How one nanobody's predicted grip on a small sulfur carrier protein changes, swap by swap

The target is the molybdopterin synthase sulfur carrier subunit from Moorella, and the sequence used here may be one domain of it. The binder is a nanobody of 113 residues. Everything below is computed, not measured: the structures are models, and each verdict on binding reflects how a structure prediction model rates that variant's interface.

Target sequence: MKIKVEVILDLAQVLGQREIEVEVPEESTLRTLVRYLTDRYGETLKKKLIRTDTCEPYPYFRFMVNGRDIVGLQGLDTPLVEGDTVLVIPPAAGG

Starting binder sequence: DVQLVESGGGLVQPGGSLRLSCAASESISSLYLSAWYRQGPGEQRELVAVILPDGEAYYADSVKGRFTISRDNAKNMVYLLMSNLRPEDTAVYYCNRGKNIPWGQGTQVTVSS

Here is the predicted structure of the unmutated complex.
């Protein structure tokens, strides 16, 4: 299934684009999508996004699924469906 | 269906200011982000500002320090204060309030010397 990923701030520079499409298996969660992103963009993205000790995104990154903060959903286990939009927001440092 | 109506655009000189407003026809849950996008001639719509449910705001690098997004949940309104406008800010500006809300007509901002 295809997921639209939007990024802002310095993440757009890391990805080289503001919007990308990522294909993930059916019934994937946000956690799976994050893994596919770090696999695609390598160590540069992984070092910025992923805590080494937990293998999960740093808590100062915000994830919005279809305009909703995942804190109010199922967190990284939030299920995705075809055509969902995920907005990834890094911390506002580096103006 | 919820409808979004953008307003407050116009013609302004470089260095000028405008305040855009976004009205929704129905109350929208405060659990959804609000955002401003813009679309210049022949370009795709791009995200310029977002305000999250907790009130924290984020901006594209091209507008950071010049634009301020805000919202008034009681009035069901979202605003974009634009300062120190430049010709490259010329675009149709659209608000967005979450999944499945159709885009509004937008409001034209034209910055010309």
């Amino acid at each position: 299934m295809k997921i639209k990923v939007e990024v802002i701030l310095d993440l757009a520079q890391v990805l080289g684009q503001r919007e990308i499409e990522v294909e993930v298996p059916e019934e994937s969660t946000l956690r799976t999508l994050v893994r596919y992103l770090t696999d695609r963009y390598g160590e540069t993205l992984k070092k910025k996004l992923i805590r080494t000790d937990t293998c999960e995104p740093y808590p100062y990154f915000r994830f919005m699924v279809n305009g909703r903060d995942i804190v109010g959903l199922q967190g990284l286990d939030t299920p995705l469906v075809e055509g969902d939009t995920v907005l990834v927001i890094p911390p506002a440092a580096g103006g | 269906d919820v409808q979004l109506v953008e307003s407050g655009g116009g013609l302004v000189q470089p260095g000028g200011s405008l305040r855009l407003s976004c009205a929704a026809s129905e109350s929208i849950s405060s659990l959804y982000l609000s955002a401003w996008y813009r679309q210049g001639p022949g370009e795709q719509r791009e995200l310029v500002a977002v305000i999250l449910p907790d009130g924290e705001a984020y901006y594209a690098d091209s507008v950071k320090g010049r634009f301020t997004i805000s919202r008034d949940n009681a009035k069901n309104m979202v605003y974009l204060l634009m300062s120190n406008l430049r010709p490259e800010d010329t675009a149709v500006y659209y608000c967005n309030r979450g999944k499945n809300i159709p885009w509004g007509q937008g409001t034209q901002v034209t910055v010309s010397s």

Residues are numbered straight along each chain. The target's site mixes greasy and charged patches. Its strands offer Met64, Leu87 and Ile89 beside Arg62, Glu6 and Glu19, while its loops add Ile8, Arg18, Asn66, Gly67, Arg68 and Asp69. In the starting model, the binder's first loop (CDR1) lies over Gly67 and Arg68. Its second (CDR2) puts Leu52 against Arg62, Met64 and Ile89, with Asp54 and Glu56 both paired to Arg62. In the third (CDR3), Lys99 sits by Asn66 and pairs with Asp84. Framework residues Tyr37, Glu46 and Leu47 reach Glu6, Arg18 and Ile8. Each round alters the working design, which is replaced only when a variant is predicted to do better.

Round 1. Can I order leucine 31 to glutamate without worrying about losing binding? Leu31, in CDR1, rests its greasy side chain on the target's Arg68.

Result: Yes, binding should improve. Glu31 forms a salt bridge with Arg68, and the binder's Leu47 now also packs on Leu87. A negative charge probably suits arginine better than a greasy chain does. Glu31 joins the working design.

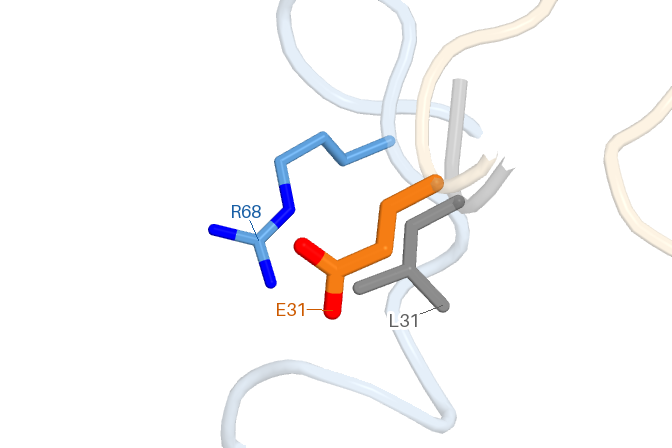
Leucine 31 to glutamate, shown with the target's Arg68; the old side chain is gray, the new one orange and the target's residues blue. Only one of the repeated predictions is pictured each time, with dashes for its possible hydrogen bonds; the discussion ignores those that don't recur across predictions.

Round 2. Is the leucine 33 to phenylalanine variant going to bind the target worse? Leu33, also in CDR1, packs on Met64 and Gly67, and its backbone hydrogen-bonds with Gly67's backbone.

Result: Yes, much worse, by prediction. The model no longer settles on a placement, so there are no new contacts to trust. One inference is that a flat aromatic ring fits here less well than a branched, flexible chain. Leu33 stays.

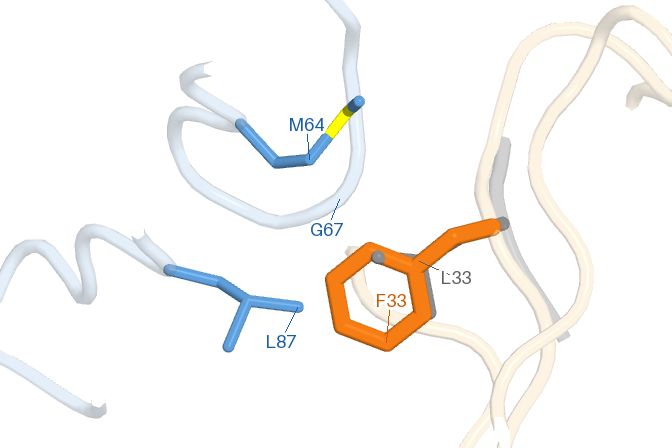
Leucine 33 to phenylalanine, with the target's Met64, Gly67 and Leu87.

Round 3. Good or bad for binding: proline 53 to aspartate together with tyrosine 58 to serine? Both sit in CDR2. Pro53 packs on Met64, and Tyr58 packs on Ile8 and Ile89.

Result: Bad, the prediction says. Asp53 gains a salt bridge with Arg62 but lies close to the like-charged Asp69, and Ser58 makes only glancing contact with its surroundings. Val50 and Lys99 pick up contacts with Ile89 and Asn66, while Tyr32 and Leu52 lose theirs with Gly67 and Met64. Serine is probably too small to replace tyrosine's greasy contact, though the two swaps can't be separated. Neither is kept.

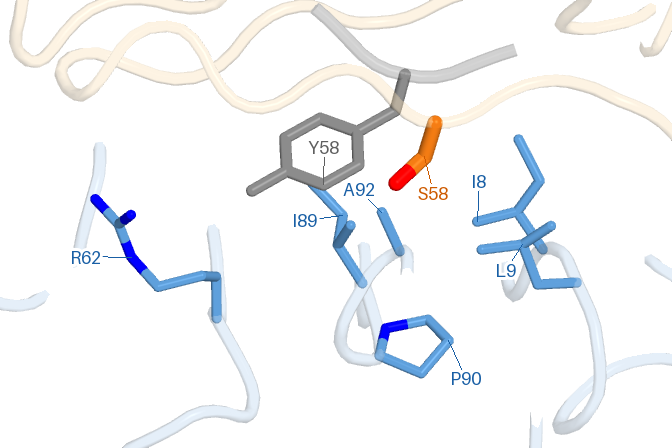
Tyrosine 58 to serine, with the target's Ile8, Leu9, Arg62, Ile89, Pro90 and Ala92.

Round 4. What is the expected binding outcome of glutamate 31 to isoleucine, leucine 33 to serine and glycine 98 to aspartate, made together? Glu31 holds its salt bridge with Arg68, Leu33 covers Met64 and Gly67, and Gly98, in CDR3, only grazes Asn66.

Result: Probably diminished binding. Ile31 still packs on Arg68, but without the charge pairing. Ser33 keeps the backbone bond with Gly67 and adds a side-chain hydrogen bond to that residue's backbone, yet no longer packs on Met64. Asp98 changes little. The likely cost is lost charge pairing and greasy contact, in shares this round can't divide. The working design is unchanged.

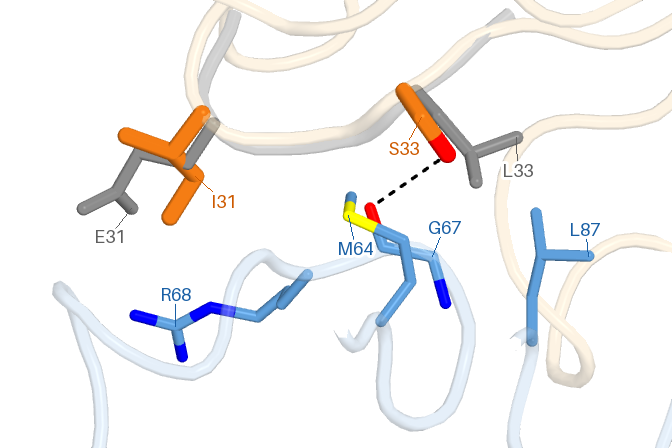
Leucine 33 to serine and glutamate 31 to isoleucine, with the target's Met64, Gly67, Arg68 and Leu87.

Round 5. Following leucine 52 to aspartate, how does the binder compare with the working design in its binding to the target? Leu52, in CDR2, packs on Arg62, Met64 and Ile89.

Result: It is predicted to bind far worse, with no dependable placement. A charged side chain is probably a poor match for Met64 and Ile89, even with Arg62 nearby. Leu52 stays.

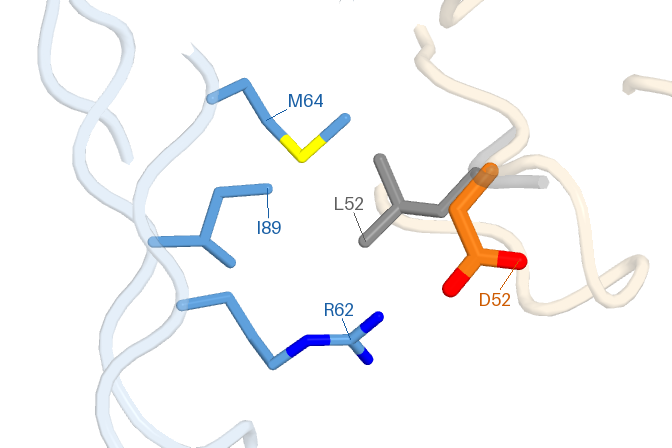
Leucine 52 to aspartate, laid onto the earlier design's pose, with the target's Arg62, Met64 and Ile89.

Round 6. Can I order glutamate 31 to leucine, leucine 33 to glycine and leucine 52 to proline, all at once, without worrying about losing binding? The first gives up the bridge to Arg68; the other two alter the residues that cover Met64.

Result: No, binding likely drops a long way. The model finds no placement it can stand behind. Glycine has no side chain to pack with, which may contribute, but three swaps share the blame. None is carried forward.

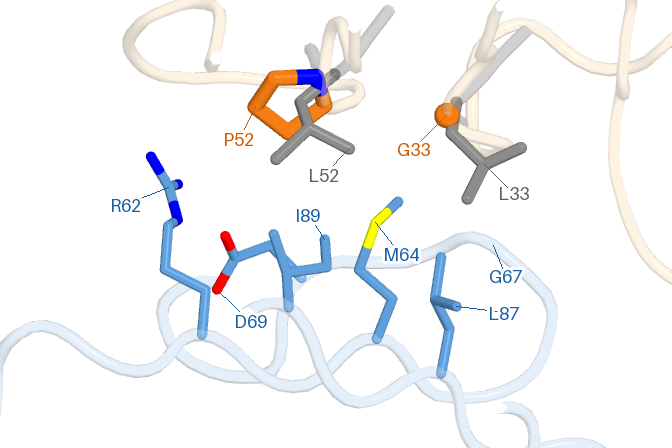
Leucine 52 to proline and leucine 33 to glycine, with the target's Arg62, Met64, Gly67, Asp69, Leu87 and Ile89.

Round 7. Is the leucine 52 to glutamine variant going to bind the target worse? The residue being replaced is again the one against Arg62, Met64 and Ile89.

Result: Yes, far worse, by prediction, and the binder's position is again uncertain. Glutamine is uncharged, so charge alone can't be the problem at 52; polarity in a greasy spot is the likelier one. Leucine remains.

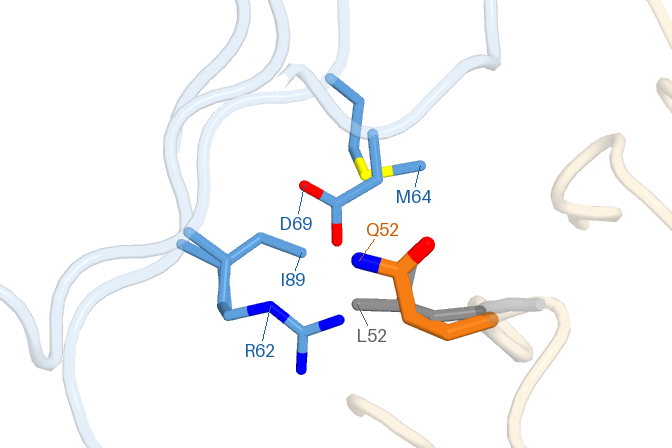
Leucine 52 to glutamine, laid onto the earlier design's pose, with the target's Arg62, Met64, Asp69 and Ile89.

Round 8. Good or bad for binding: glutamate 31 to leucine with leucine 33 to tyrosine? Glu31 pairs with Arg68, and Leu33 packs on Met64 and Gly67.

Result: Bad, as modelled. Tyr33 keeps its predecessor's contacts and adds Leu87, and Gly98 gains a backbone bond with Gly67. Against that, Leu31 only packs on Arg68, and Lys99 loses both Asn66 and its salt bridge with Asp84. The lost charge pairs may outweigh the extra packing. Both swaps are dropped.

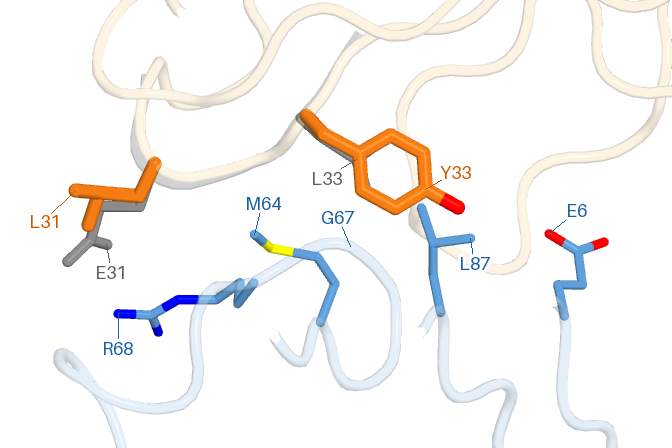
Leucine 33 to tyrosine and glutamate 31 to leucine, with the target's Glu6, Met64, Gly67, Arg68 and Leu87.

Round 9. What is the expected binding outcome of proline 53 to serine plus lysine 99 to proline? Pro53 packs on Met64; Lys99 packs on Asn66 and Asp84 and forms a salt bridge with Asp84.

Result: Probably greatly diminished binding, with no reliable pose. Proline is rigid and uncharged, so it may disturb CDR3 as well as giving up the lysine's charge, but the pair can't be untangled. The working design stands.

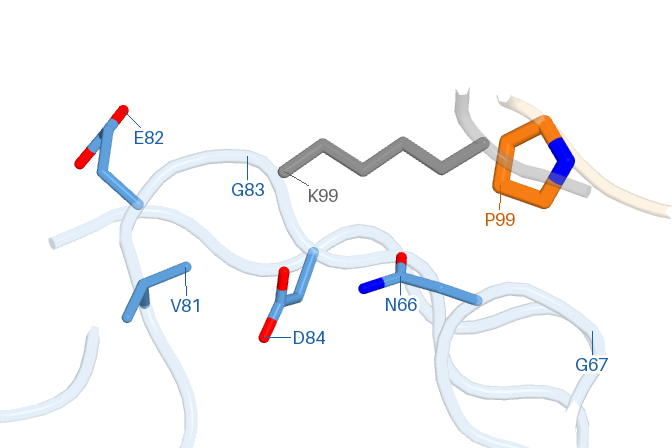
Lysine 99 to proline, with the target's Asn66, Gly67, Val81, Glu82, Gly83 and Asp84.

Round 10. Following glutamate 56 to aspartate and alanine 57 to isoleucine, how does the binder compare with the working design in its binding to the target? Glu56 forms a salt bridge with Arg62, while Ala57 has no steady contact with the target.

Result: It is predicted to bind better. Asp56 keeps the salt bridge, Ile57 still touches nothing steadily, and Pro53 even loses Met64. The contacts therefore don't explain the gain, nor which swap brings it. Both join the working design.

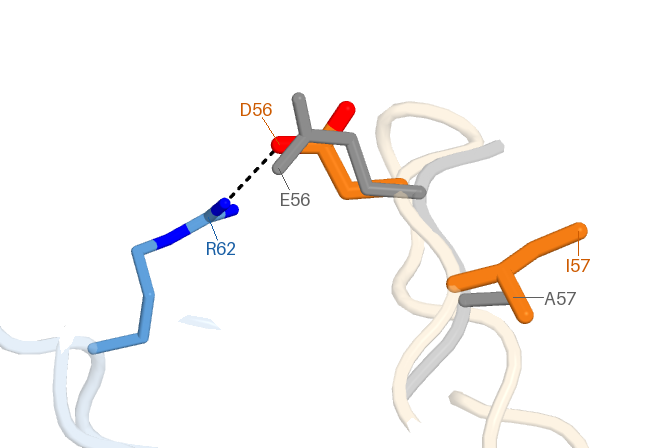
Glutamate 56 to aspartate and alanine 57 to isoleucine, with the target's Arg62.

Round 11. Can I order leucine 33 to isoleucine, leucine 52 to glycine and tyrosine 59 to phenylalanine together without worrying about losing binding? Leu33 and Leu52 do the greasy packing described above; Tyr59 only brushes Leu9.

Result: No, binding likely drops sharply, and the pose is not dependable. Removing the side chain at 52 is the likeliest cause, since that position has tolerated no change so far, but this round doesn't isolate it. All three are set aside.

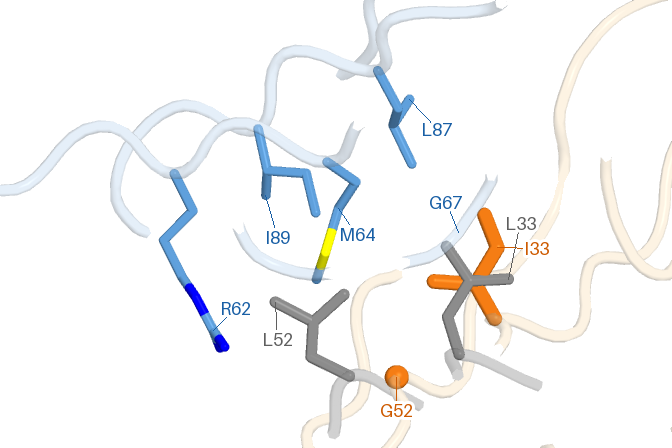
Leucine 33 to isoleucine and leucine 52 to glycine, with the target's Arg62, Met64, Gly67, Leu87 and Ile89.

Round 12. Is the aspartate 54 to arginine variant going to bind the target worse? Asp54, in CDR2, forms a salt bridge with Arg62.

Result: Yes, far worse, by prediction, with no settled pose. Arginine puts a positive charge where the target already has one, so repulsion probably replaces attraction. Asp54 stays.

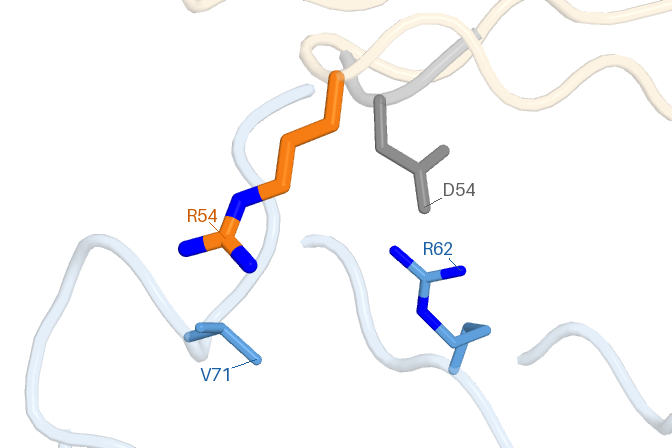
Aspartate 54 to arginine, with the target's Arg62 and Val71.

Round 13. Good or bad for binding: glutamate 31 to leucine with leucine 33 to arginine? The starting points are the Arg68 salt bridge and the packing on Met64 and Gly67.

Result: Bad, as modelled. Arg33 keeps every contact listed for Leu33, while Leu31 packs on Arg68 without a salt bridge. Lys99 also loses a hydrogen bond to Glu82's backbone. The missing charge pair at 31 is a plausible cause, though arginine at 33 may add its own cost. Neither is kept.

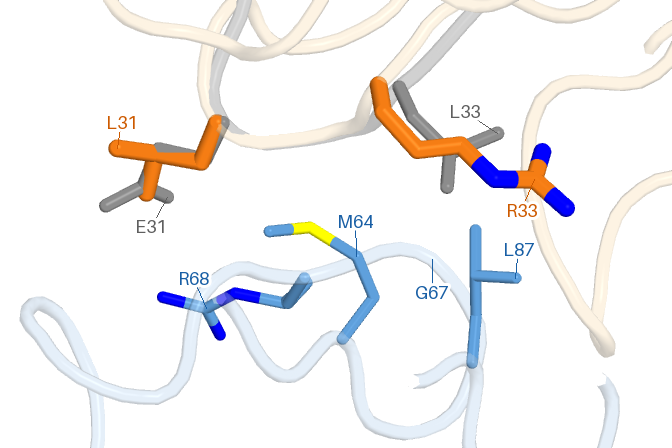
Leucine 33 to arginine and glutamate 31 to leucine, with the target's Met64, Gly67, Arg68 and Leu87.

Round 14. What is the expected binding outcome of aspartate 54 to glutamate with aspartate 56 to glutamate? Both aspartates form salt bridges with Arg62.

Result: Probably much diminished binding, with no trustworthy pose. The charge is unchanged, so the longer side chains are the likely trouble. Glu56 was tolerated earlier, which points towards position 54 or the combination. Both aspartates stay.

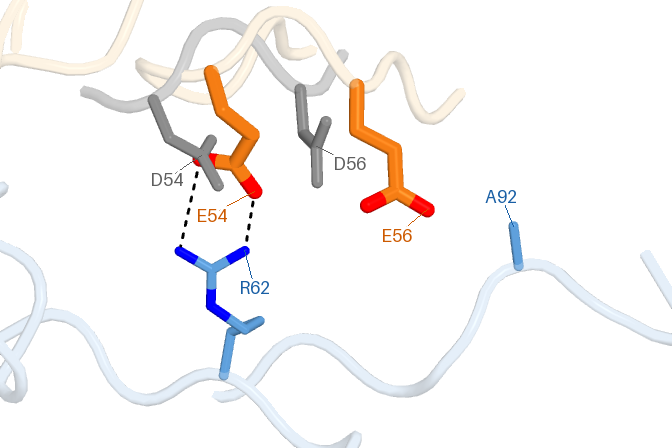
Aspartate 54 to glutamate and aspartate 56 to glutamate, with the target's Arg62 and Ala92.

Round 15. Following leucine 52 to lysine, how does the binder compare with the working design in its binding to the target? Leu52 still covers Arg62, Met64 and Ile89.

Result: It is predicted to bind far worse, and its placement is unclear. Lysine brings a positive charge to a greasy spot beside Arg62, probably a double mismatch. Leucine stays.

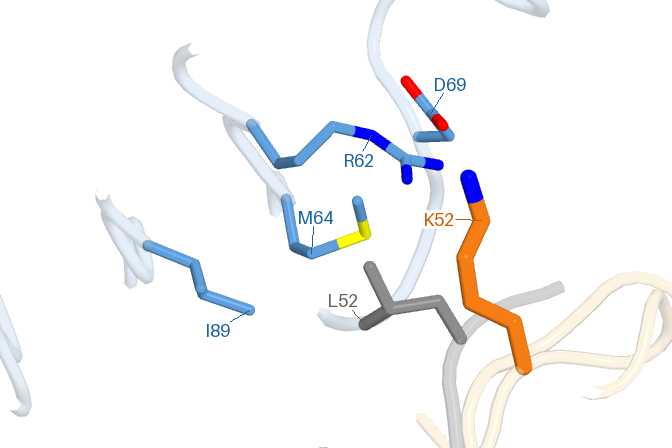
Leucine 52 to lysine, laid onto the earlier design's pose, with the target's Arg62, Met64, Asp69 and Ile89.

Round 16. Can I order leucine 33 to isoleucine, tyrosine 58 to valine and asparagine 100 to glycine together without worrying about losing binding? Leu33 packs on Met64 and Gly67, Tyr58 packs on Ile89, and Asn100, in CDR3, has no steady contact.

Result: Yes, binding should improve. Ile33 keeps all of Leu33's contacts, and Val58 packs on both Ile8 and Ile89. Pro53 regains Met64, and Gln44 hydrogen-bonds to Glu19's backbone. Lys99 swaps its side-chain contacts, including the Asp84 salt bridge, for a backbone bond with Asn66. Compact greasy side chains probably suit 33 and 58, but the gain belongs to the trio. All three are adopted.

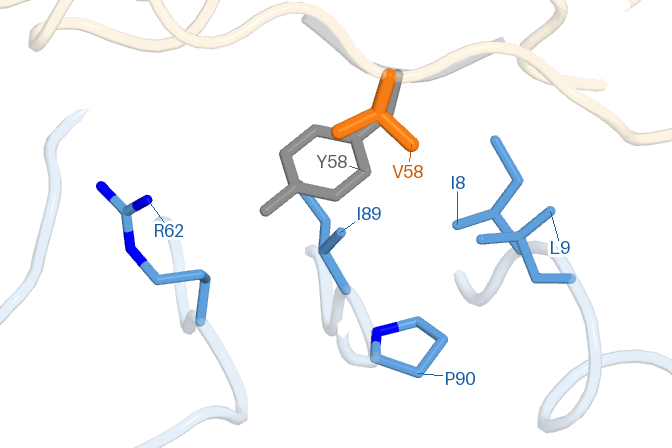
Tyrosine 58 to valine, with the target's Ile8, Leu9, Arg62, Ile89 and Pro90.

That last variant is the best design overall, and its binding is predicted to be far better than the starting binder's.

Final binder sequence: DVQLVESGGGLVQPGGSLRLSCAASESISSEYISAWYRQGPGEQRELVAVILPDGDIVYADSVKGRFTISRDNAKNMVYLLMSNLRPEDTAVYYCNRGKGIPWGQGTQVTVSS

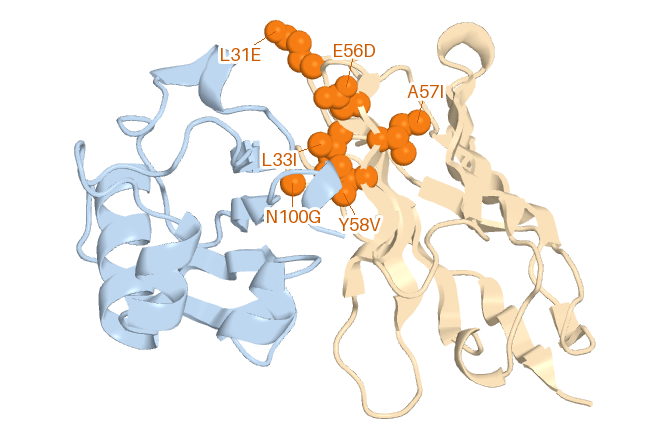
The whole final complex, with the target pale blue, the binder pale orange and the side chains that differ from the start as orange spheres.

What does this target want from a binder? The predictions favor a greasy core ringed by well-placed negative charge. At 52, keep leucine against Met64 and Ile89: aspartate, glutamine and lysine each fail alone, and proline and glycine fail in company. At 33, favor a branched greasy side chain. Phenylalanine fails alone; serine, glycine, tyrosine and arginine appear only in losing combinations, and isoleucine's success is shared with other swaps.

For Arg68, choose glutamate at 31, the one gain here that comes from a single swap. For Arg62, keep aspartate at 54, avoiding arginine and probably glutamate, and an acid at 56, where aspartate looks good alongside Ile57. At 58, valine or tyrosine can cover Ile89, while serine looks too small. Proline at 53 is the safer choice, since both replacements lose, though never alone. Keep lysine at 99 rather than proline, but don't count on its salt bridge with Asp84, which the best design lacks. Finally, leave Tyr37, Gln44, Glu46 and Leu47 in place: they reach Glu6, Glu19, Arg18, Ile8 and Leu87 in the final model, and no round tests replacing them.